Researcher: The target is a bacterial SMI1/KNR4 family protein.

Target sequence: MAYFENFDLTDFWDDDEYAKENYISAPPDDEMIKQIETQLGYKLPSSYIWLMKQHNGGVPHKTCYPTSVPTTWAEDHIAITGIYGIGFEKSYSLGGDTGSEFWLEEWEYPNIGVAIADTPTAGHNMIFLDYRECGPEGEPCVVQIDQENDYEITWVAKDFESFIRGLVHEDEFE

Starting binder: MTMKEFDKLLKEIYKDFIEEGKNLSIEEMAKKALEILEENDEYDFGFDEEDIASMFRQFKRRQ

Predicted complex (target, then binder):
């Protein structure tokens, strides 16, 4: 099965010093992936694993995603800072010091899945893979959870690949 | 006020502190920024000083 077919990733990532220090790790091997899945209790989407094997975490140039309903961020979109990779080394990675379990345990985000991207809100909005309807081994959708408004959940995309394909530049919303 | 508008405002406040060159710590800037924000009639978020400091650290990292 091909993931991201006809999607040009050449200019997708903004690999400055900030991204390298906080998000980007070496590609994960299968042992790392299984360890993370076991620790988190969720099977990671194949499209996410494929992308992380190409570039394991990072900061995209396209940081916004259109929404059909208003969000705390804006009337018609959300914004992200970076995408968490698979590993333990970087703070902003699935197993890092500020990783998925950190948000569940320290910030009391609901355990509906996996935090996979942060936002420019100091942790008060987070992007999750949401396994509530599919179960922990199914195919999750992508949501934003708003800690400031009683963890209100806003649907964003049907799956991880759609989320990545649908990211646009902030300039689309001025 | 949206979070997008707040982010933009907070970046302007951060830039003004840096341009003044008073050698304030991130924590000192966050405290002063919160005082400024609490005087703004449109500010209605519940952020504390650590939230603001975290946002300032992010702005610094992205420079």
């Amino acid at each position: 099965m091909a993931y991201f077919e006809n999607f040009d990733l050449t200019d997708f990532w903004d690999d400055d010093e900030y991204a390298k220090e906080n998000y980007i790790s070496a590609p994960p091997d299968d042992e790392m992936i299984k360890q993370i899945e076991t620790q988190l209790g969720y099977k990671l989407p194949s499209s996410y694993i494929w992308l992380m094997k190409q570039h394991n975490g990072g900061v995209p140039h396209k940081t916004c995603y259109p929404t059909s309903v208003p969000t705390t961020w804006a009337e018609d979109h959300i914004a992200i800072t970076g995408i968490y990779g698979i590993g333990f080394e970087k703070s902003y990675s699935l197993g890092g010091d500020t990783g998925s379990e950190f948000w569940l345990e320290e910030w009391e985000y609901p355990n509906i899945g996996v935090a996979i991207a942060d936002t420019p809100t100091a942790g008060h909005n987070m992007i999750f893979l949401d396994y509530r309807e599919c179960g922990p081994e199914g195919e999750p959708c992508v949501v934003q959870i708003d800690q400031e408004n009683d963890y209100e959940i806003t649907w964003v995309a049907k799956d991880f690949e759609s989320f990545i394909r649908g990211l646009v530049h902030e300039d689309e919303f001025e | 006020m949206t979070m997008k508008e707040f982010d933009k405002l907070l970046k302007e406040i951060y830039k003004d502190f840096i341009e003044e060159g008073k050698n304030l710590s991130i924590e000192e800037m966050a405290k002063k920024a919160l005082e400024i924000l609490e005087e703004n009639d449109e500010y209605d978020f519940g952020f504390d000083e650590e939230d603001i400091a975290s946002m300032f650290r992010q702005f610094k990292r992205r420079q």

Modeller: All structures and binding effects here are computed predictions, not measurements.

Researcher: In the first round, is the binder's Lys4Glu + Gln58Tyr + Arg62Lys enhancing, neutral or detrimental?

Modeller: Detrimental, as predicted. In the starting binder, Lys4 lies against target Trp73 and His77, Gln58 hydrogen-bonds to target Tyr18, and Arg62 forms a salt bridge with target Asp14. The variant cannot be placed reliably, so its contacts are unknown and no single mutation takes the blame.

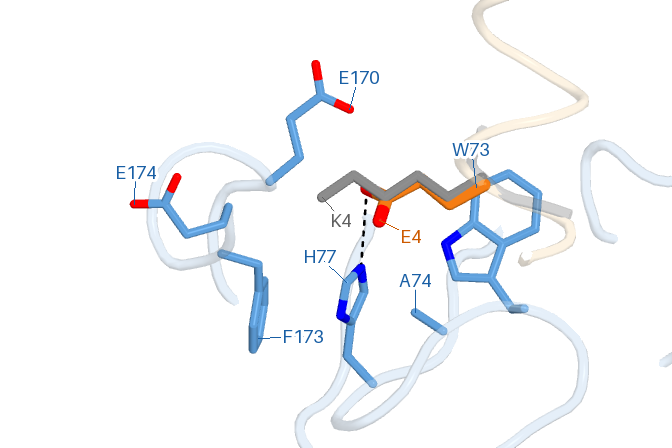
Lys4Glu near target Trp73, His77 and Glu170, with the old side chain gray, the new one orange and target residues blue. Dashes in these pictures mark polar contacts in a single prediction; the discussion ignores those that don't recur across predictions.

Researcher: Tell me whether Lys4Val + Asp51Lys + Ser54Gln affects binding.

Modeller: It seems to: predicted binding weakens sharply. Binder Asp51 hydrogen-bonds to target His124, while Ser54 only grazes target Ala122. Lysine at 51 reverses the charge and cannot accept a hydrogen bond, which may contribute, but Lys4 changes too and no dependable bound structure emerges.

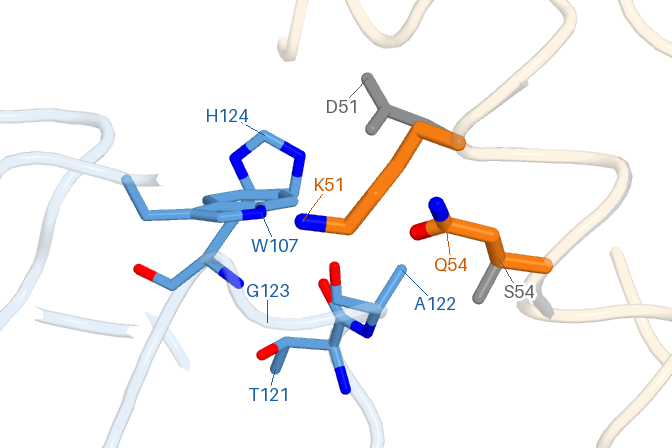
Asp51Lys and Ser54Gln, overlaid on the earlier design's pose, near target Trp107, Ala122 and His124.

Researcher: Label Lys4Tyr alone as gain, loss or neutral.

Modeller: A predicted loss. Binder Lys4, in the first helix, packs against target Trp73 and shares a backbone hydrogen bond with it. Tyrosine could in principle keep that bond, so I suspect the difference lies in lysine's flexibility or positive charge. The variant's placement is too uncertain to confirm this.

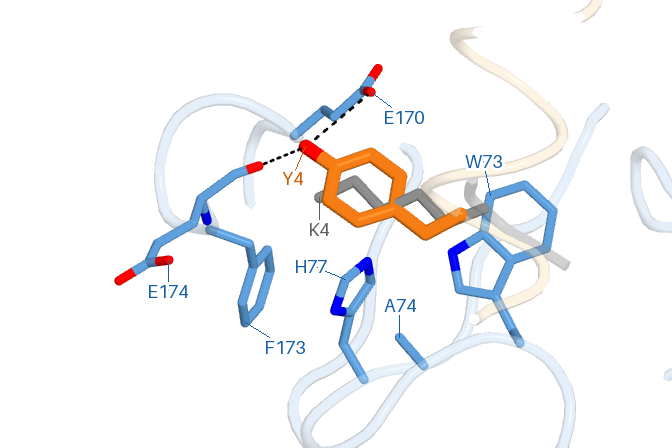
Lys4Tyr near target Trp73, His77 and Phe173.

Researcher: How would you classify Lys4Ile?

Modeller: Strongly detrimental in the prediction, with no trustworthy pose. Isoleucine is uncharged and branches close to the backbone, so it may fit poorly where lysine lies along target Trp73 and His77. Together with tyrosine, it suggests that hydrophobic bulk is no substitute for lysine here.

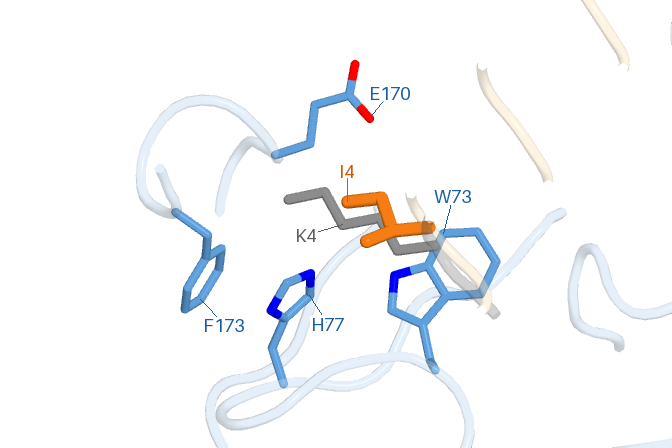
Lys4Ile near target Trp73, His77, Glu170 and Phe173.

Researcher: Does Asp51Asn affect binding?

Modeller: It seems to: modelled binding weakens. Asp51, in the binder's third helix, both touches and hydrogen-bonds to target His124. Asparagine's contacts are unresolved, but it is about the same size and neutral, so I infer that the carboxylate matters.

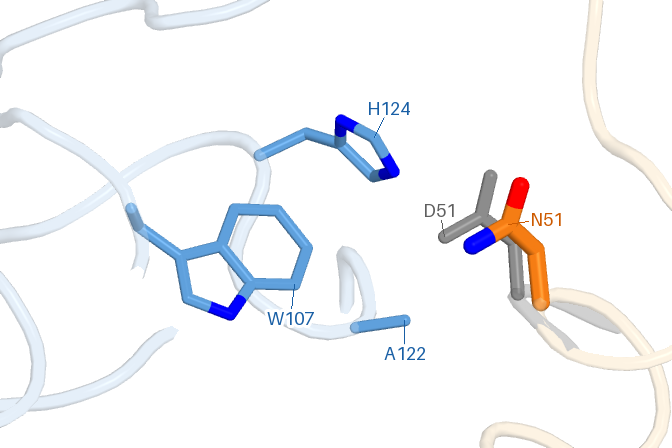
Asp51Asn near target Trp107, Ala122 and His124.

Researcher: Is Gln58Arg a gain, a loss or neutral?

Modeller: Neutral, as computed. Arginine keeps glutamine's packing against target Tyr18, gives up the hydrogen bond to it and reaches target Pro120. Binder Asp51 also picks up contact with target Ala122. These changes may offset one another, and the starting design remains the incumbent.

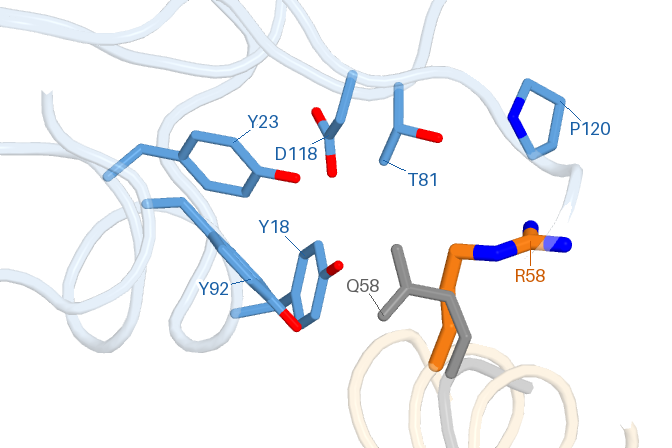
Gln58Arg near target Tyr18, Thr81 and Pro120.

Researcher: Classify the effect of Met3Lys on affinity.

Modeller: It is predicted to be detrimental. Binder Met3 nestles among target Thr72, Trp73 and Thr121, with a backbone hydrogen bond to Thr72. The variant has no clear docking position. A plausible reason is that lysine brings a charge into a spot suited to methionine's nonpolar chain, and taking a charge out of water is costly.

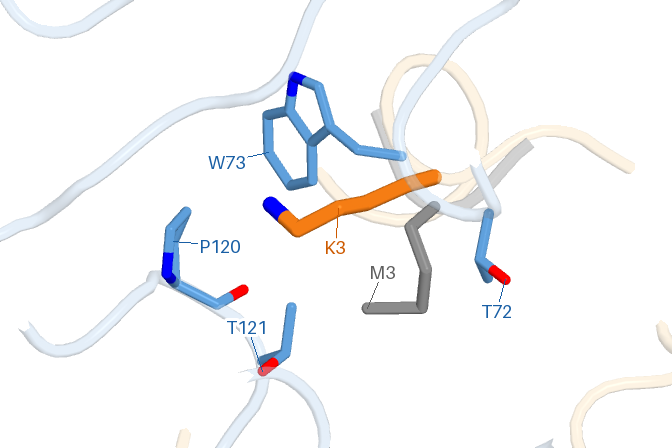
Met3Lys, overlaid on the earlier design's pose, near target Thr72, Trp73 and Thr121.

Researcher: Tell me whether Lys4Glu + Met55Tyr + Arg62Tyr changes binding.

Modeller: It seems to: expected binding is much weaker. In the incumbent, Met55 rests on target Thr121 and Ala122, and Arg62 pairs with target Asp14. Tyrosine cannot supply that salt bridge and might crowd position 55, while position 4 reverses charge. With combined mutations and no reliable structure, I cannot separate these effects.

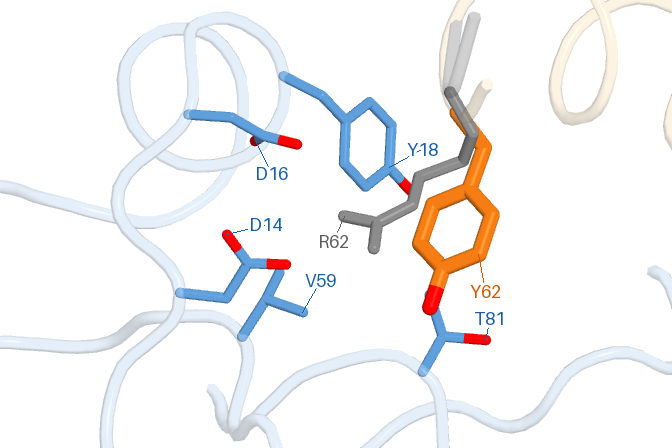
Arg62Tyr, overlaid on the earlier design's pose, near target Asp14, Asp16 and Tyr18.

Researcher: What label does Met55Gln get?

Modeller: A predicted gain, making it the new incumbent. Methionine offers only packing, against target Thr121 and Ala122. Glutamine keeps the Ala122 contact and hydrogen-bonds to that residue's backbone. Binder Phe47 also gains contact with target Thr121 and Ala122, and binder Asp51 with Ala122. This target loop appears to favor a polar partner for its backbone, which may help neighboring binder residues settle against it.

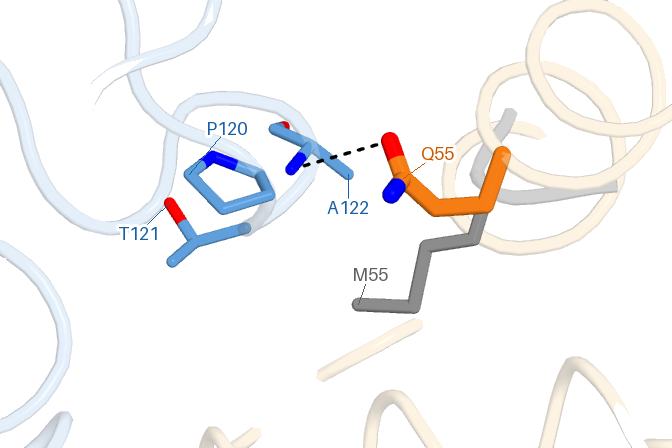
Met55Gln near target Pro120, Thr121 and Ala122.

Researcher: With Gln55 carried forward, is Phe45Ile enhancing, neutral or detrimental?

Modeller: Neutral in the prediction, so it is not kept. Phe45, in a binder loop, leans on target Thr72. Isoleucine makes no lasting target contact, and binder Asp51 loses its touch on target Ala122. Neither contact seems to contribute much.

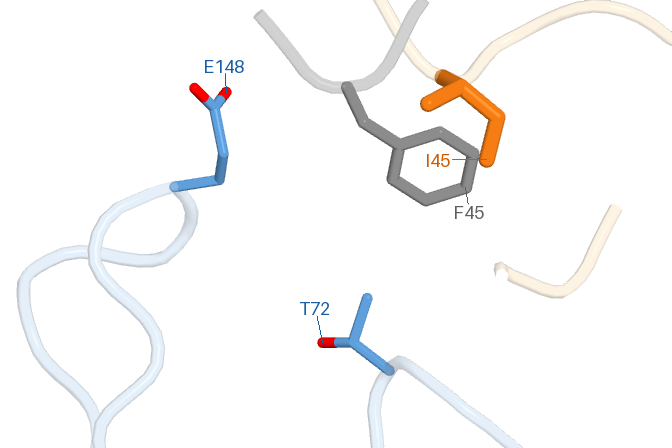
Phe45Ile near target Thr72 and Glu148.

Researcher: Does Phe45Asn make a difference to binding?

Modeller: It doesn't appear to, as modelled. Asparagine gives up the ring's contact with target Thr72 and just brushes target Glu148. Since both a nonpolar and a polar replacement are tolerated, this position is probably peripheral. The incumbent keeps Phe45.

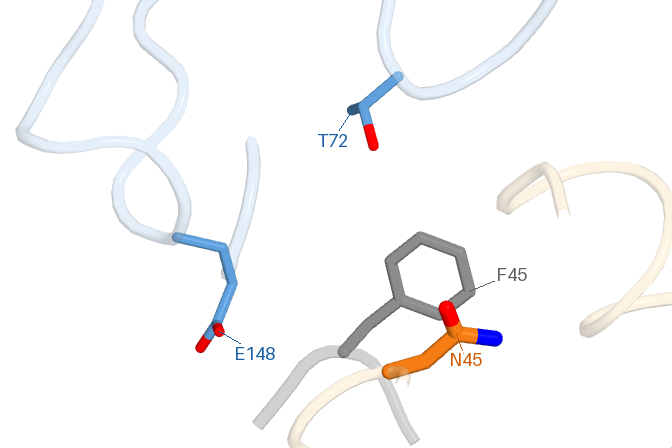
Phe45Asn near target Thr72 and Glu148.

Researcher: Label Asp7Tyr + Gln58Tyr + Arg61Ser as gain, loss or neutral.

Modeller: A computed gain, and all three enter the incumbent. Binder Tyr7 keeps aspartate's contact with target Trp73 and adds target Pro120. Binder Tyr58 retains target Tyr18 and adds target Thr81, while Ser61 touches Tyr18 as arginine does. Binder Gln55 also gains a hydrogen bond to the backbone of Pro120.

Aromatic rings pack well against proline and other rings, so broader packing is a reasonable explanation, but the credit belongs to the set. Gln58Tyr also appears in the first round's losing combination, which shows how little a group's outcome says about one member.

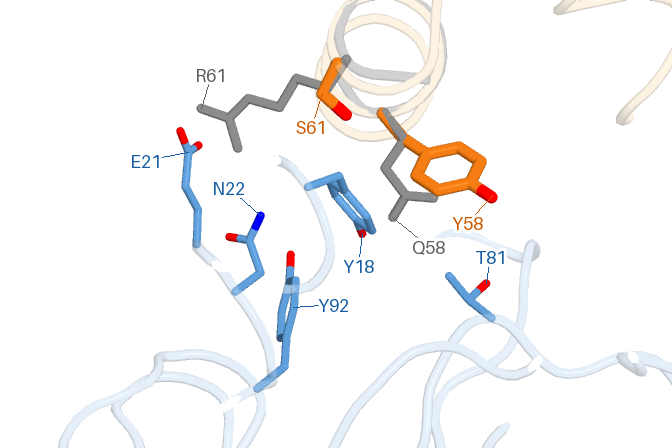
Gln58Tyr and Arg61Ser near target Tyr18, Thr81 and Tyr92.

Researcher: How do you classify Lys4Arg + Gln55Ala + Arg62Leu?

Modeller: Strongly detrimental to predicted affinity. The incumbent's Gln55 bonds to the backbone of target Pro120, and its Arg62 now pairs with target Asp14 and Asp16. Alanine and leucine side chains can make neither interaction, which may explain the drop, though no convincing complex emerges. Whether arginine alone could replace binder Lys4 beside target Trp73 stays open.

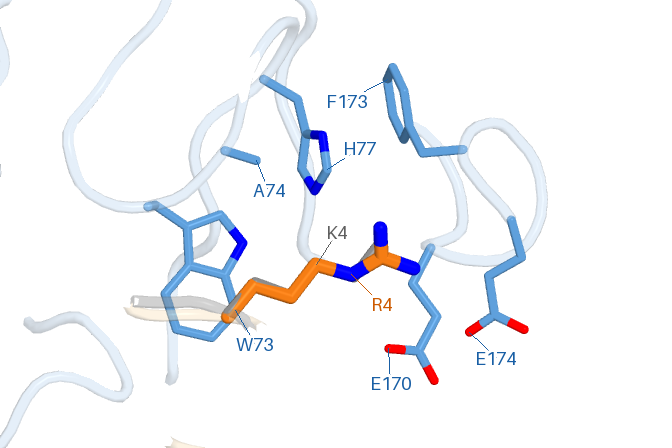
Lys4Arg near target Trp73, His77 and Glu170.

Researcher: Tell me whether the binder's Ile18Val + Asp48Thr + Asp51Glu affects binding.

Modeller: It doesn't appear to in the prediction, and the incumbent stands. Binder positions 18 and 48 have no persistent target contact before or after. Glu51 preserves the hydrogen bond to target His124 and reaches target Trp107 and Ala122. Elsewhere, binder Arg62 gains packing with target Asp16, and binder Gln55 loses it with Ala122. Set beside the asparagine result, this fits a preference for an acid at 51, with some freedom in length.

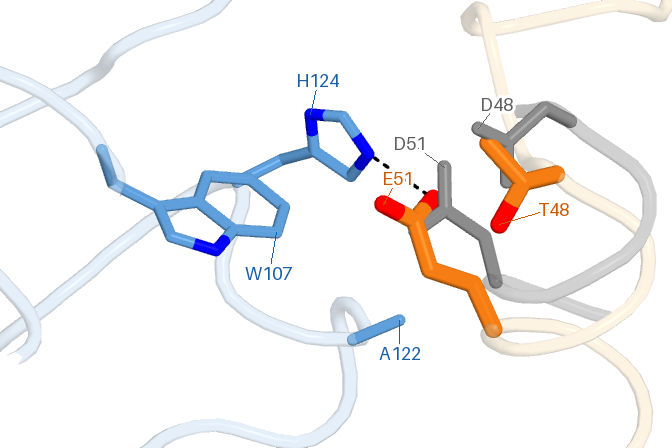
Asp51Glu and Asp48Thr with target Trp107, Ala122 and His124.

Researcher: Is Arg57Pro a gain, a loss or neutral?

Modeller: A large predicted loss. Binder Arg57 has no stable contact with the target and the variant cannot be positioned with confidence, so contacts do not explain it. Proline lacks the backbone NH that a helix needs, and it probably distorts the third helix, which presents binder Asp51, Gln55, Tyr58 and Arg62.

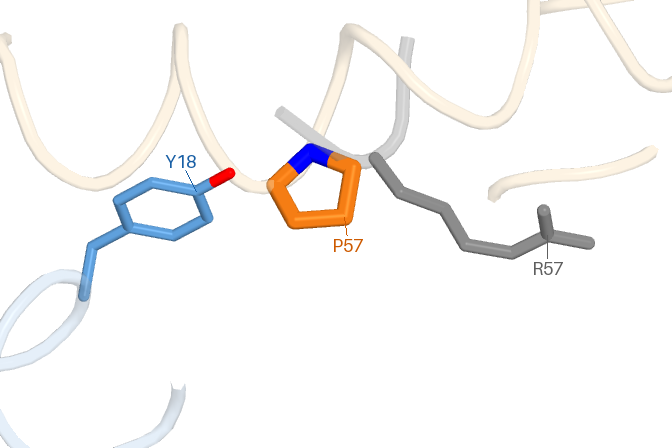
Arg57Pro with target Tyr18.

Researcher: Classify Phe47Tyr: enhancing, neutral or detrimental?

Modeller: Enhancing, as predicted, and it joins the incumbent. Phe47, in a binder loop, sits against target Thr121, Ala122 and His124. Tyrosine keeps all of these and adds a hydrogen bond to the backbone of Thr121. Binder Gln55 loses its bond to target Pro120 and its packing with Ala122, yet the design improves, perhaps because the new hydroxyl engages the same target loop from a ring that is already well seated.

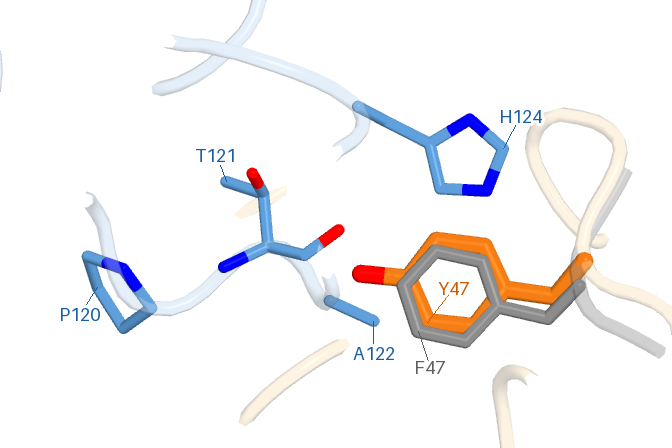
Phe47Tyr near target Pro120, Thr121, Ala122 and His124.

Researcher: Which design is best overall?

Modeller: The one carrying Asp7Tyr + Phe47Tyr + Met55Gln + Gln58Tyr + Arg61Ser. It is predicted to bind far better than the start, and its interface is modelled with confidence.

Final binder: MTMKEFYKLLKEIYKDFIEEGKNLSIEEMAKKALEILEENDEYDFGYDEEDIASQFRYFKSRQ

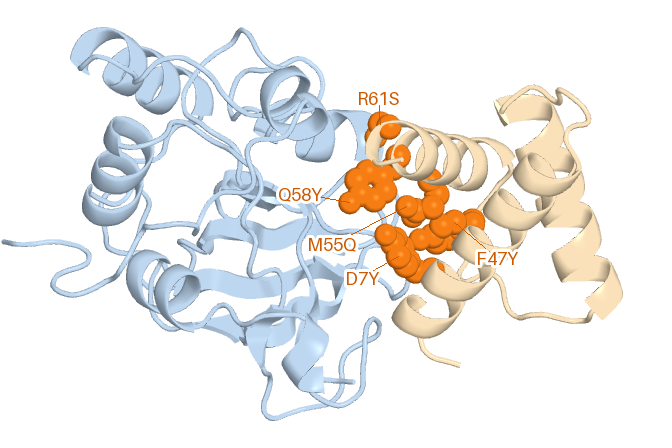
The final complex, with the target pale blue, the binder pale orange and side chains that differ from the start as orange spheres.

Researcher: What does this target want from a binder?

Modeller: The predictions favor contact with three patches. At target Thr72 and Trp73, they favor backbone pairing through binder positions 3 and 4, with nonpolar methionine at 3 and lysine at 4. Tyrosine at 7 links Trp73 to target Pro120, though its support comes only from a combination.

Along the target loop from Pro120 to His124, they favor an acid at binder position 51 and a side chain that hydrogen-bonds to the loop's backbone. Gln55 provides that bond when introduced, but Tyr47 does so in the final design, while also packing against the loop.

Around target Asp14, Asp16 and Tyr18, the favored design has arginine at 62 for salt bridges and tyrosine at 58 for packing, with serine accepted at 61. None of those three choices is tested alone.

Binder position 45 looks permissive. The predictions argue against lysine at 3, tyrosine or isoleucine at 4, removing the negative charge at 51, and proline in the third helix, even at a position that does not touch the target.